Q: The target is a bacterial transcriptional regulator of the HxlR family: MSKKKDLAPQCSIDYGFQRIGGKHKGRIIWHLSHGLLRYGQLRKAVTGIAPKMLTQALRELEDDGLIKRYEYIELPPRVEYELTDSGRELLPFIKLLGDWATKEMARLNIPSMHVPRYKPGILNESATSHTNTSSPVAAAVEV

The starting antibody Fv, numbered sequentially along each chain: VH: EVQLVESGGGLIQPGGSLRLSCAASGLKLSANGMSWVRQAPGKGLEWVSVINLIGDSDYADSVKGRFTISRDNSKNTLYLQMNSLRAEDTAVYYCARLHGVRDSWGQGTLVTVSS VL: DIQMTQSPSSLSASVGDRVTITCQASQDIDDFLNWYQQKPGKAPKLLIYDATRLQTGVPSRFSGSGSGTDFTFTISSLQPEDIATYYCQQDDYGLYTFGQGTRLEIK

The predicted pose of the binder on its target:
Amino acid sequence: MSKKKDLAPQCSIDYGFQRIGGKHKGRIIWHLSHGLLRYGQLRKAVTGIAPKMLTQALRELEDDGLIKRYEYIELPPRVEYELTDSGRELLPFIKLLGDWATKEMARLNIPSMHVPRYKPGILNESATSHTNTSSPVAAAVEV
Amino acid sequence: EVQLVESGGGLIQPGGSLRLSCAASGLKLSANGMSWVRQAPGKGLEWVSVINLIGDSDYADSVKGRFTISRDNSKNTLYLQMNSLRAEDTAVYYCARLHGVRDSWGQGTLVTVSS
Amino acid sequence: DIQMTQSPSSLSASVGDRVTITCQASQDIDDFLNWYQQKPGKAPKLLIYDATRLQTGVPSRFSGSGSGTDFTFTISSLQPEDIATYYCQQDDYGLYTFGQGTRLEIK
């Protein structure tokens, strides 16, 4: 899917989905929860994405200020990505989306195709919404 | 510029508990994946645990169920809670950012598990 | 579960010698491999990242090569200060494994 024209947002929800909508951007942001990743690492992590689609999604995320791109003058060239402060603020939202999706998949008997890499933990930042006493959502939800 | 300072090591009896701390400066724990790596006397390096930006974690099989990695972003401090300690847990424990270009290690803290 | 096997386990060489250490991964890890130097009583120091790339401040006599499963670390001309134990380390972002180490001594 090519990048949509950036429309004047109708509301904050519309703005949000114009930034992270589509099949790939949420997955990219989620995998960058591990820290700075090289292009090849992202391609391995976001299974099933075509290289052109990954490159396009990364460009759009960078243009929207959600990731930062580092380019090194090396042979072969090296490109790395990490979340900006703004991009990291999306991680709790994506985790909540994953929590909802896990419950919905269980209700509909839809199996996860991938074994979780990390175990769910307690988010120990002082910021944010109510953390409940247990959030069993698997950290490595790969689609 | 980046400094990682471990503390909390010491002598403990088998079955005991100990909590290690790692105070970080020059990097934000909320923006970096962090690990604990240990080294038994005269032995090689063994990765122990990792925590990512959102607090999710993983562990080496040798410590699963006994060790818990955590962090406090307001203090910029990483922790390792070690329970049910065994003699084979005797090691120097390093706090580290295991990352190519941005690799960073602390000085280590010694944990000795002995009767 | 990736296993990293280093060869040799220990090595003696003379100043000025070319030293080669190898590391084999149990499965294809692309170029996600690092090399560390550790001197007694000190924390490990990263020398080579992503199989071939020299960390800032590391002397050019150190180099790395390989991809996939077979990796080589080389010191082109051994110096007295290079006495250390060397480790390879696989970094499949969140899955980390160290080799058993190679102890390097001066003859």

A: All structures and binding outcomes here are computed predictions, not measurements.

Q: In the first round, is heavy I54F + light Y93R a gain or a loss?

A: Seemingly a large loss, so the starting design remains the incumbent. Heavy I54 nestles against target W30, L91, K95 and L123, while light Y93 hydrogen-bonds to target H31 and lies against H34, L37, A45 and R117. The variant has no reliable pose. Phenylalanine may crowd its site, or arginine may be repelled by target R117.

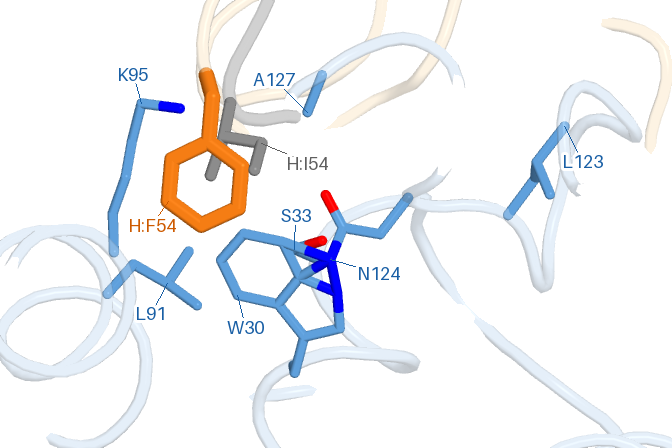
Heavy I54F near target W30, L91 and K95, with the old side chain gray, the new one orange and target residues blue. Here and below, any dashes link polar atoms that lie close in one sampled model; the text follows the consensus of the predictions, so the two can differ.

Q: Would heavy A31E + heavy G33Y + heavy S57R + light D31Q be a step backward?

A: Yes, predicted binding worsens greatly, and the variant cannot be placed with confidence. In the incumbent, heavy A31 meets target R88, heavy G33 grazes target H34, heavy S57 pairs backbones with target K119, and light D31 forms a salt bridge with target R38. Added bulk and the removal of that charge are both suspects.

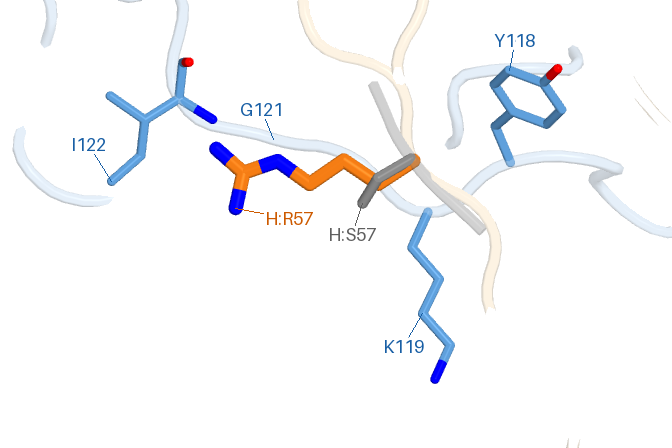
Heavy S57R, laid onto the earlier pose, near target Y118, K119 and G121.

Q: Before I order heavy G33A + heavy H99K, does it hurt binding?

A: No, it is predicted to help, and it becomes the incumbent. Heavy H99 in CDR-H3 only rests against target L36, whereas lysine also hydrogen-bonds to that residue's backbone. A flexible amine suits an exposed carbonyl, which may explain the gain. Heavy A33 only brushes target H34, as glycine does, but its share isn't isolated.

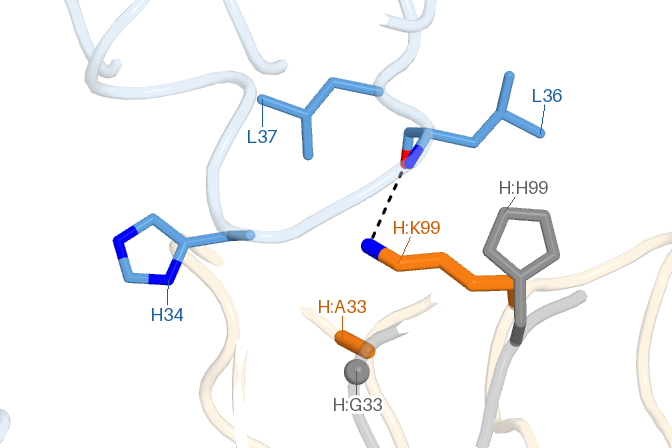
Heavy H99K and G33A beside target H34, L36 and L37.

Q: Does heavy V101I + light F32L hurt binding?

A: Yes, it is expected to, so the incumbent stays. Light F32 in CDR-L1 covers target R38, G40 and Q41, but leucine keeps only Q41, and light D28 loses its hydrogen bond to target K44. Heavy 101 merely trades a faint touch on target R78 for one on Y72. The missing flat ring is the likelier cause.

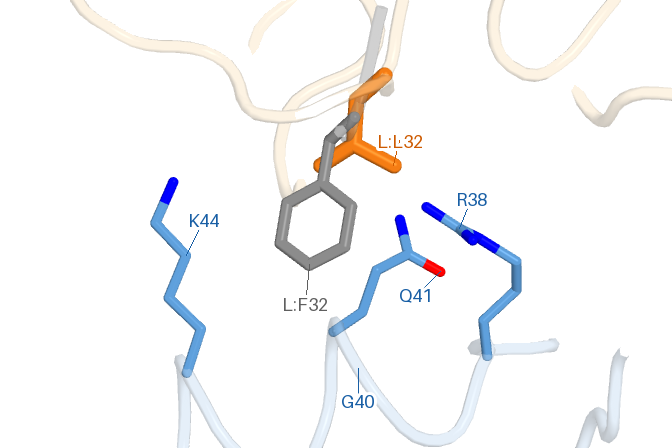
Light F32L against target R38, G40, Q41 and K44.

Q: Up, down or flat for heavy A31V + heavy D56Q + heavy V101I + light F32I?

A: Far down in predicted binding, and discarded. Heavy Q56 touches target W30 and Y118 but, being neutral, gives up aspartate's salt bridge to K95. Light I32 abandons the ring's patch and just skims target K44. Heavy V31 still meets target R88 and heavy I101 leans on target R78, but heavy K99 loses its bond to target L36.

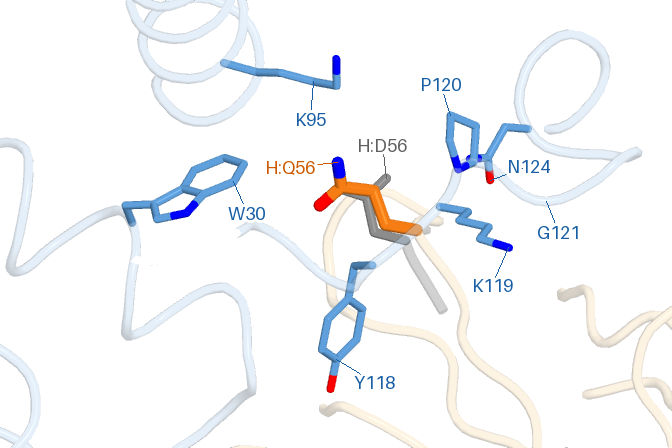
Heavy D56Q among target W30, K95, Y118 and K119.

Q: Is heavy S57T + heavy G100A + heavy V101I + light Y93E a gain or a loss?

A: Seemingly a gain, and all four carry forward. Heavy I101, larger than valine, now packs against target Y72 and R78, and neighboring heavy R102 gains a hydrogen bond to target Y72. Heavy A100 newly grazes target R78, and heavy T57 preserves the backbone pairing with target K119. Light E93 gives up tyrosine's contact with target A45 and finds no lasting partner. A snugger CDR-H3 may be responsible, though V101I also appears in losing combinations.

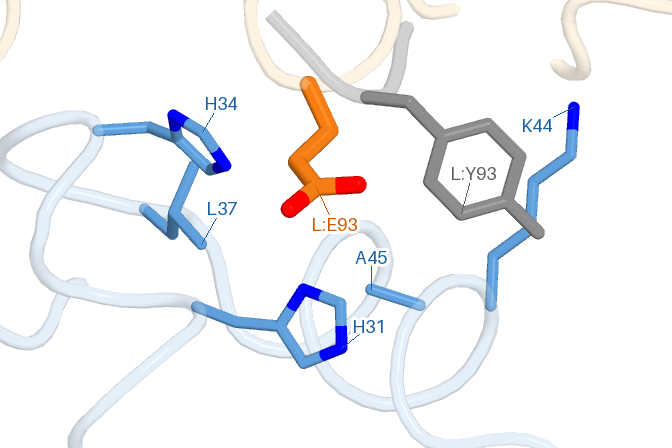
Light Y93E near target H31, H34, L37 and A45.

Q: Would heavy T57S + heavy R102K + light Y49N + light E93I be a step backward?

A: Yes, modelled binding worsens and the pose shifts, so the incumbent holds. Heavy R102 engages target Y70, Y72 and E80, whereas lysine, lacking the broad guanidinium group, lets these go and pairs with E82. Light N49 loses tyrosine's hydrogen bond to target E74 and scarcely reaches R78. Heavy S57 keeps its backbone bond. Light I93 gains packing on target H34, L37, Q41 and A45, apparently too little to compensate.

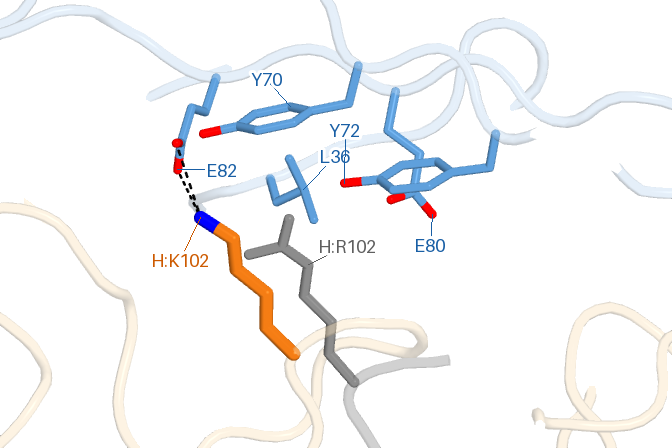
Heavy R102K near target Y70, Y72, E80 and E82.

Q: Before I order heavy D58Y + light D31E + light D92G + light L95M, does it hurt binding?

A: Yes, predicted binding suffers badly, so it is dropped. The pose moves, and light E31 pairs with target K44 instead of R38. Light G92 forfeits aspartate's bridge to target K44, and light M95 leaves target R117. Heavy Y58 presses on target Y118, which aspartate only skims, while heavy V50 and N52 lose it, perhaps displaced by the larger ring.

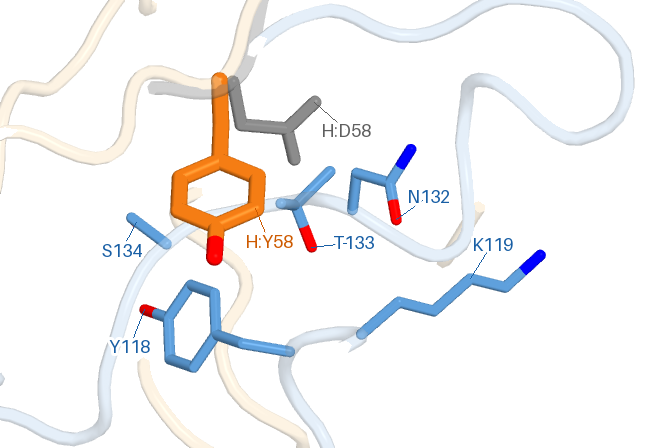
Heavy D58Y near target Y118 and K119, with the old binder laid onto the new pose.

Q: Does light D31S + light F32M hurt binding?

A: Yes, by prediction it does, and the incumbent stands. Serine cannot replace the salt bridge to target R38. Methionine retains target Q41 and K44 but misses the ring's contacts with R38 and G40. Both mutations thus release target R38, which plausibly wants an acid and an aromatic face together.

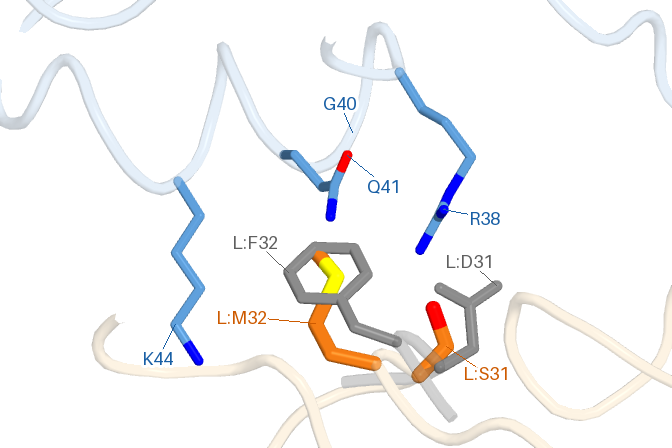
Light F32M and D31S beside target R38, G40, Q41 and K44.

Q: Up, down or flat for heavy I101V + light E93R?

A: Down in the prediction, so neither is kept. Valine holds target R78 but loses Y72, and heavy R102 loses its bonds to target Y72 and E80. Light R93 only brushes target H31 and A45, where glutamate has no stable contact. Isoleucine may help seat CDR-H3, though the charge reversal could also matter.

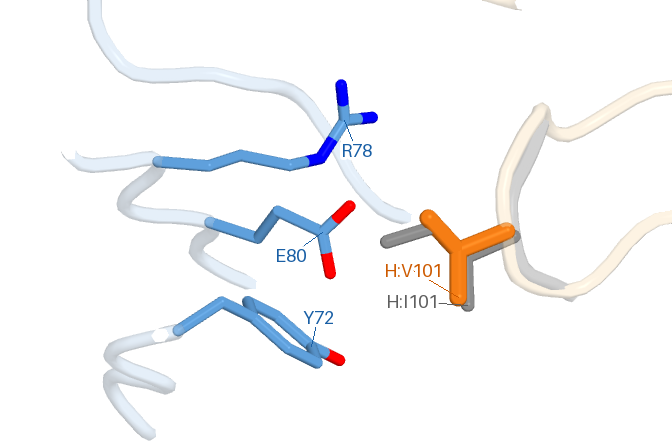
Heavy I101V near target Y72, R78 and E80.

Q: Is heavy L53E + light Y49L a gain or a loss?

A: Seemingly a large loss, with no trustworthy pose, and the incumbent is unchanged. Heavy L53 in CDR-H2 packs against target S33 and R88 and pairs backbones with S33. Partly burying a charge there could be costly. Light L49, meanwhile, lacks the hydroxyl that tyrosine offers target E74 and the ring it lays against R78.

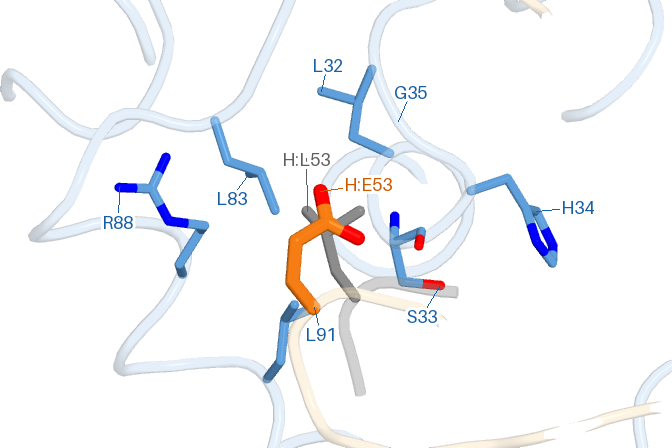
Heavy L53E, laid onto the earlier pose, near target S33, R88 and L91.

Q: Would light G94M + light L95I be a step backward?

A: No, a predicted step forward, and the new incumbent. Light M94 in CDR-L3 keeps glycine's backbone hydrogen bond to target Y118 and adds packing on H34 and L37. Light I95 rests on target R117 as leucine does. Covering that partly hydrophobic patch is the likeliest benefit, although the mutations aren't separated. Light D30 also gains a salt bridge to target K44.

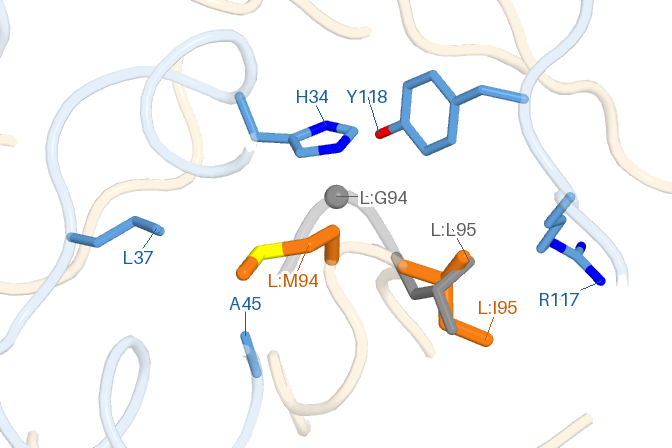
Light G94M and L95I beside target H34, L37, R117 and Y118.

Q: Before I order heavy K99S + light F32K, does it hurt binding?

A: Yes, expected binding suffers severely, so both are rejected. Serine seems too short to reach the backbone of target H34 and L36, where lysine hydrogen-bonds. Light K32 keeps target Q41 but loses the ring's hold on R38 and G40, and brings positive charge to an already basic patch.

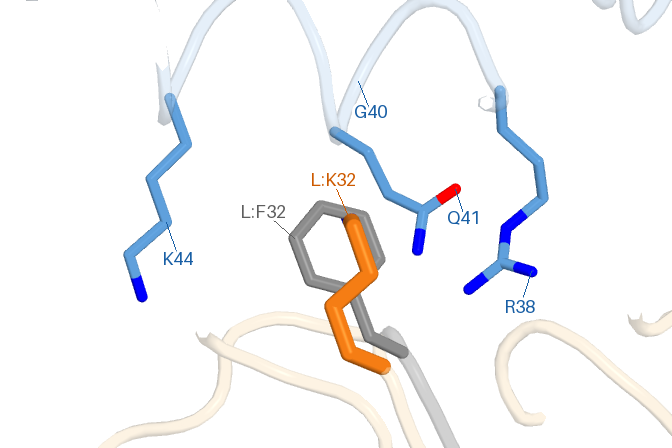
Light F32K near target R38, G40, Q41 and K44.

Q: Does heavy S30Q + light Y49E hurt binding?

A: Yes, modelled binding falls, and the incumbent stays. Heavy 30 hardly meets target R88 either way. Light E49 gains a salt bridge to target R78, but loses tyrosine's bond to E74 and sits near the like-charged E80. Heavy K99 also loses its bonds to the target backbone. This mixed-charge surface probably suits a neutral aromatic better.

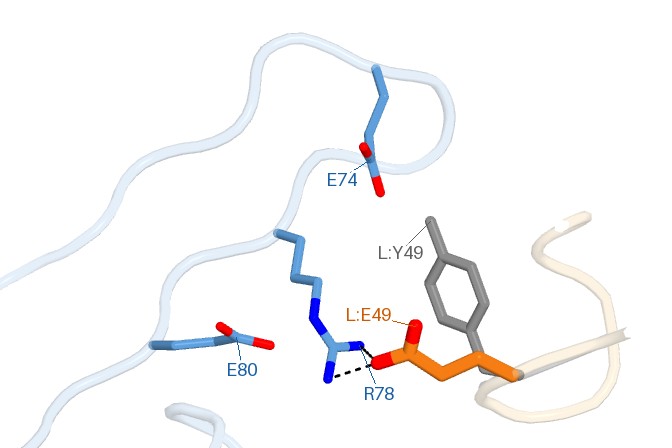
Light Y49E among target E74, R78 and E80.

Q: Up, down or flat for heavy N52Y + heavy D56T + heavy D58N + light D28E?

A: Predicted down, with a shifted pose, so it is set aside. Heavy Y52 moves from target S33 and Y118 to H34, and heavy T56 slips off target Y118 and K119. Heavy N58 trades a salt bridge with target R117 for a bond to the K119 backbone. Light E28 loses the hydrogen bond to target K44. Heavy T57's backbone pairing also breaks, suggesting that CDR-H2 is unseated.

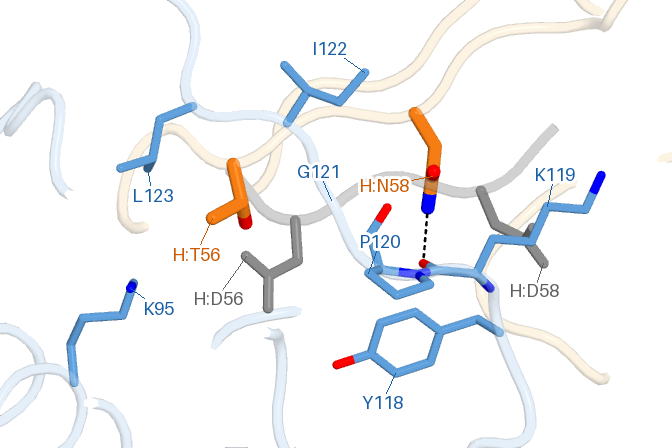
Heavy D56T and D58N near target Y118, K119, I122 and L123.

Q: Which design comes out best?

A: The one from round 12, combining heavy G33A + H99K + S57T + G100A + V101I with light Y93E + G94M + L95I. Its modelled interface is confident, and its predicted binding is far better than the starting design's.

Its sequence: VH: EVQLVESGGGLIQPGGSLRLSCAASGLKLSANAMSWVRQAPGKGLEWVSVINLIGDTDYADSVKGRFTISRDNSKNTLYLQMNSLRAEDTAVYYCARLKAIRDSWGQGTLVTVSS VL: DIQMTQSPSSLSASVGDRVTITCQASQDIDDFLNWYQQKPGKAPKLLIYDATRLQTGVPSRFSGSGSGTDFTFTISSLQPEDIATYYCQQDDEMIYTFGQGTRLEIK

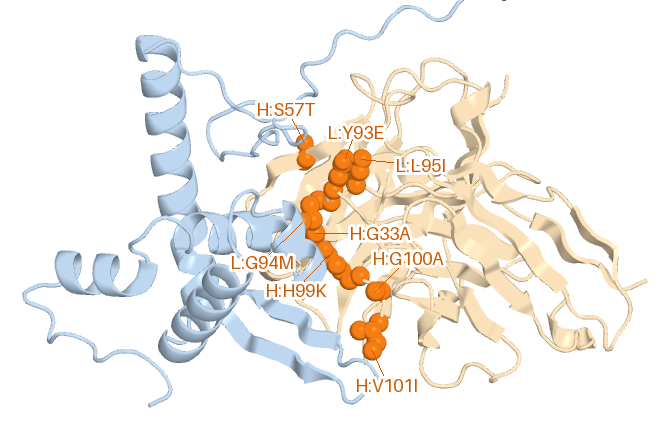
The final complex, with the target pale blue, the binder pale orange and side chains that differ from the start as orange spheres.

Q: What does this target want from a binder?

A: With the caution that mutations always come in groups, the predictions favor a CDR-H2 with aliphatic heavy L53 and I54 against target W30, S33 and L91, and compact heavy N52, D56, T57 and D58 along target R117 to K119. In CDR-H3 they favor lysine at heavy 99 for the backbone of target H34 and L36, isoleucine at heavy 101 for target Y72, and arginine at heavy 102 for target Y72 and E80.

On the light chain, they favor aspartates at 31, 50 and 92 facing target R38, R78 and K44, phenylalanine at 32 over target R38 to Q41, tyrosine at 49 by target E74, and methionine at 94 on target H34 and L37. They disfavor replacing those aromatic rings, removing acids that face basic residues, putting arginine at light 93, and adding bulky side chains to CDR-H2.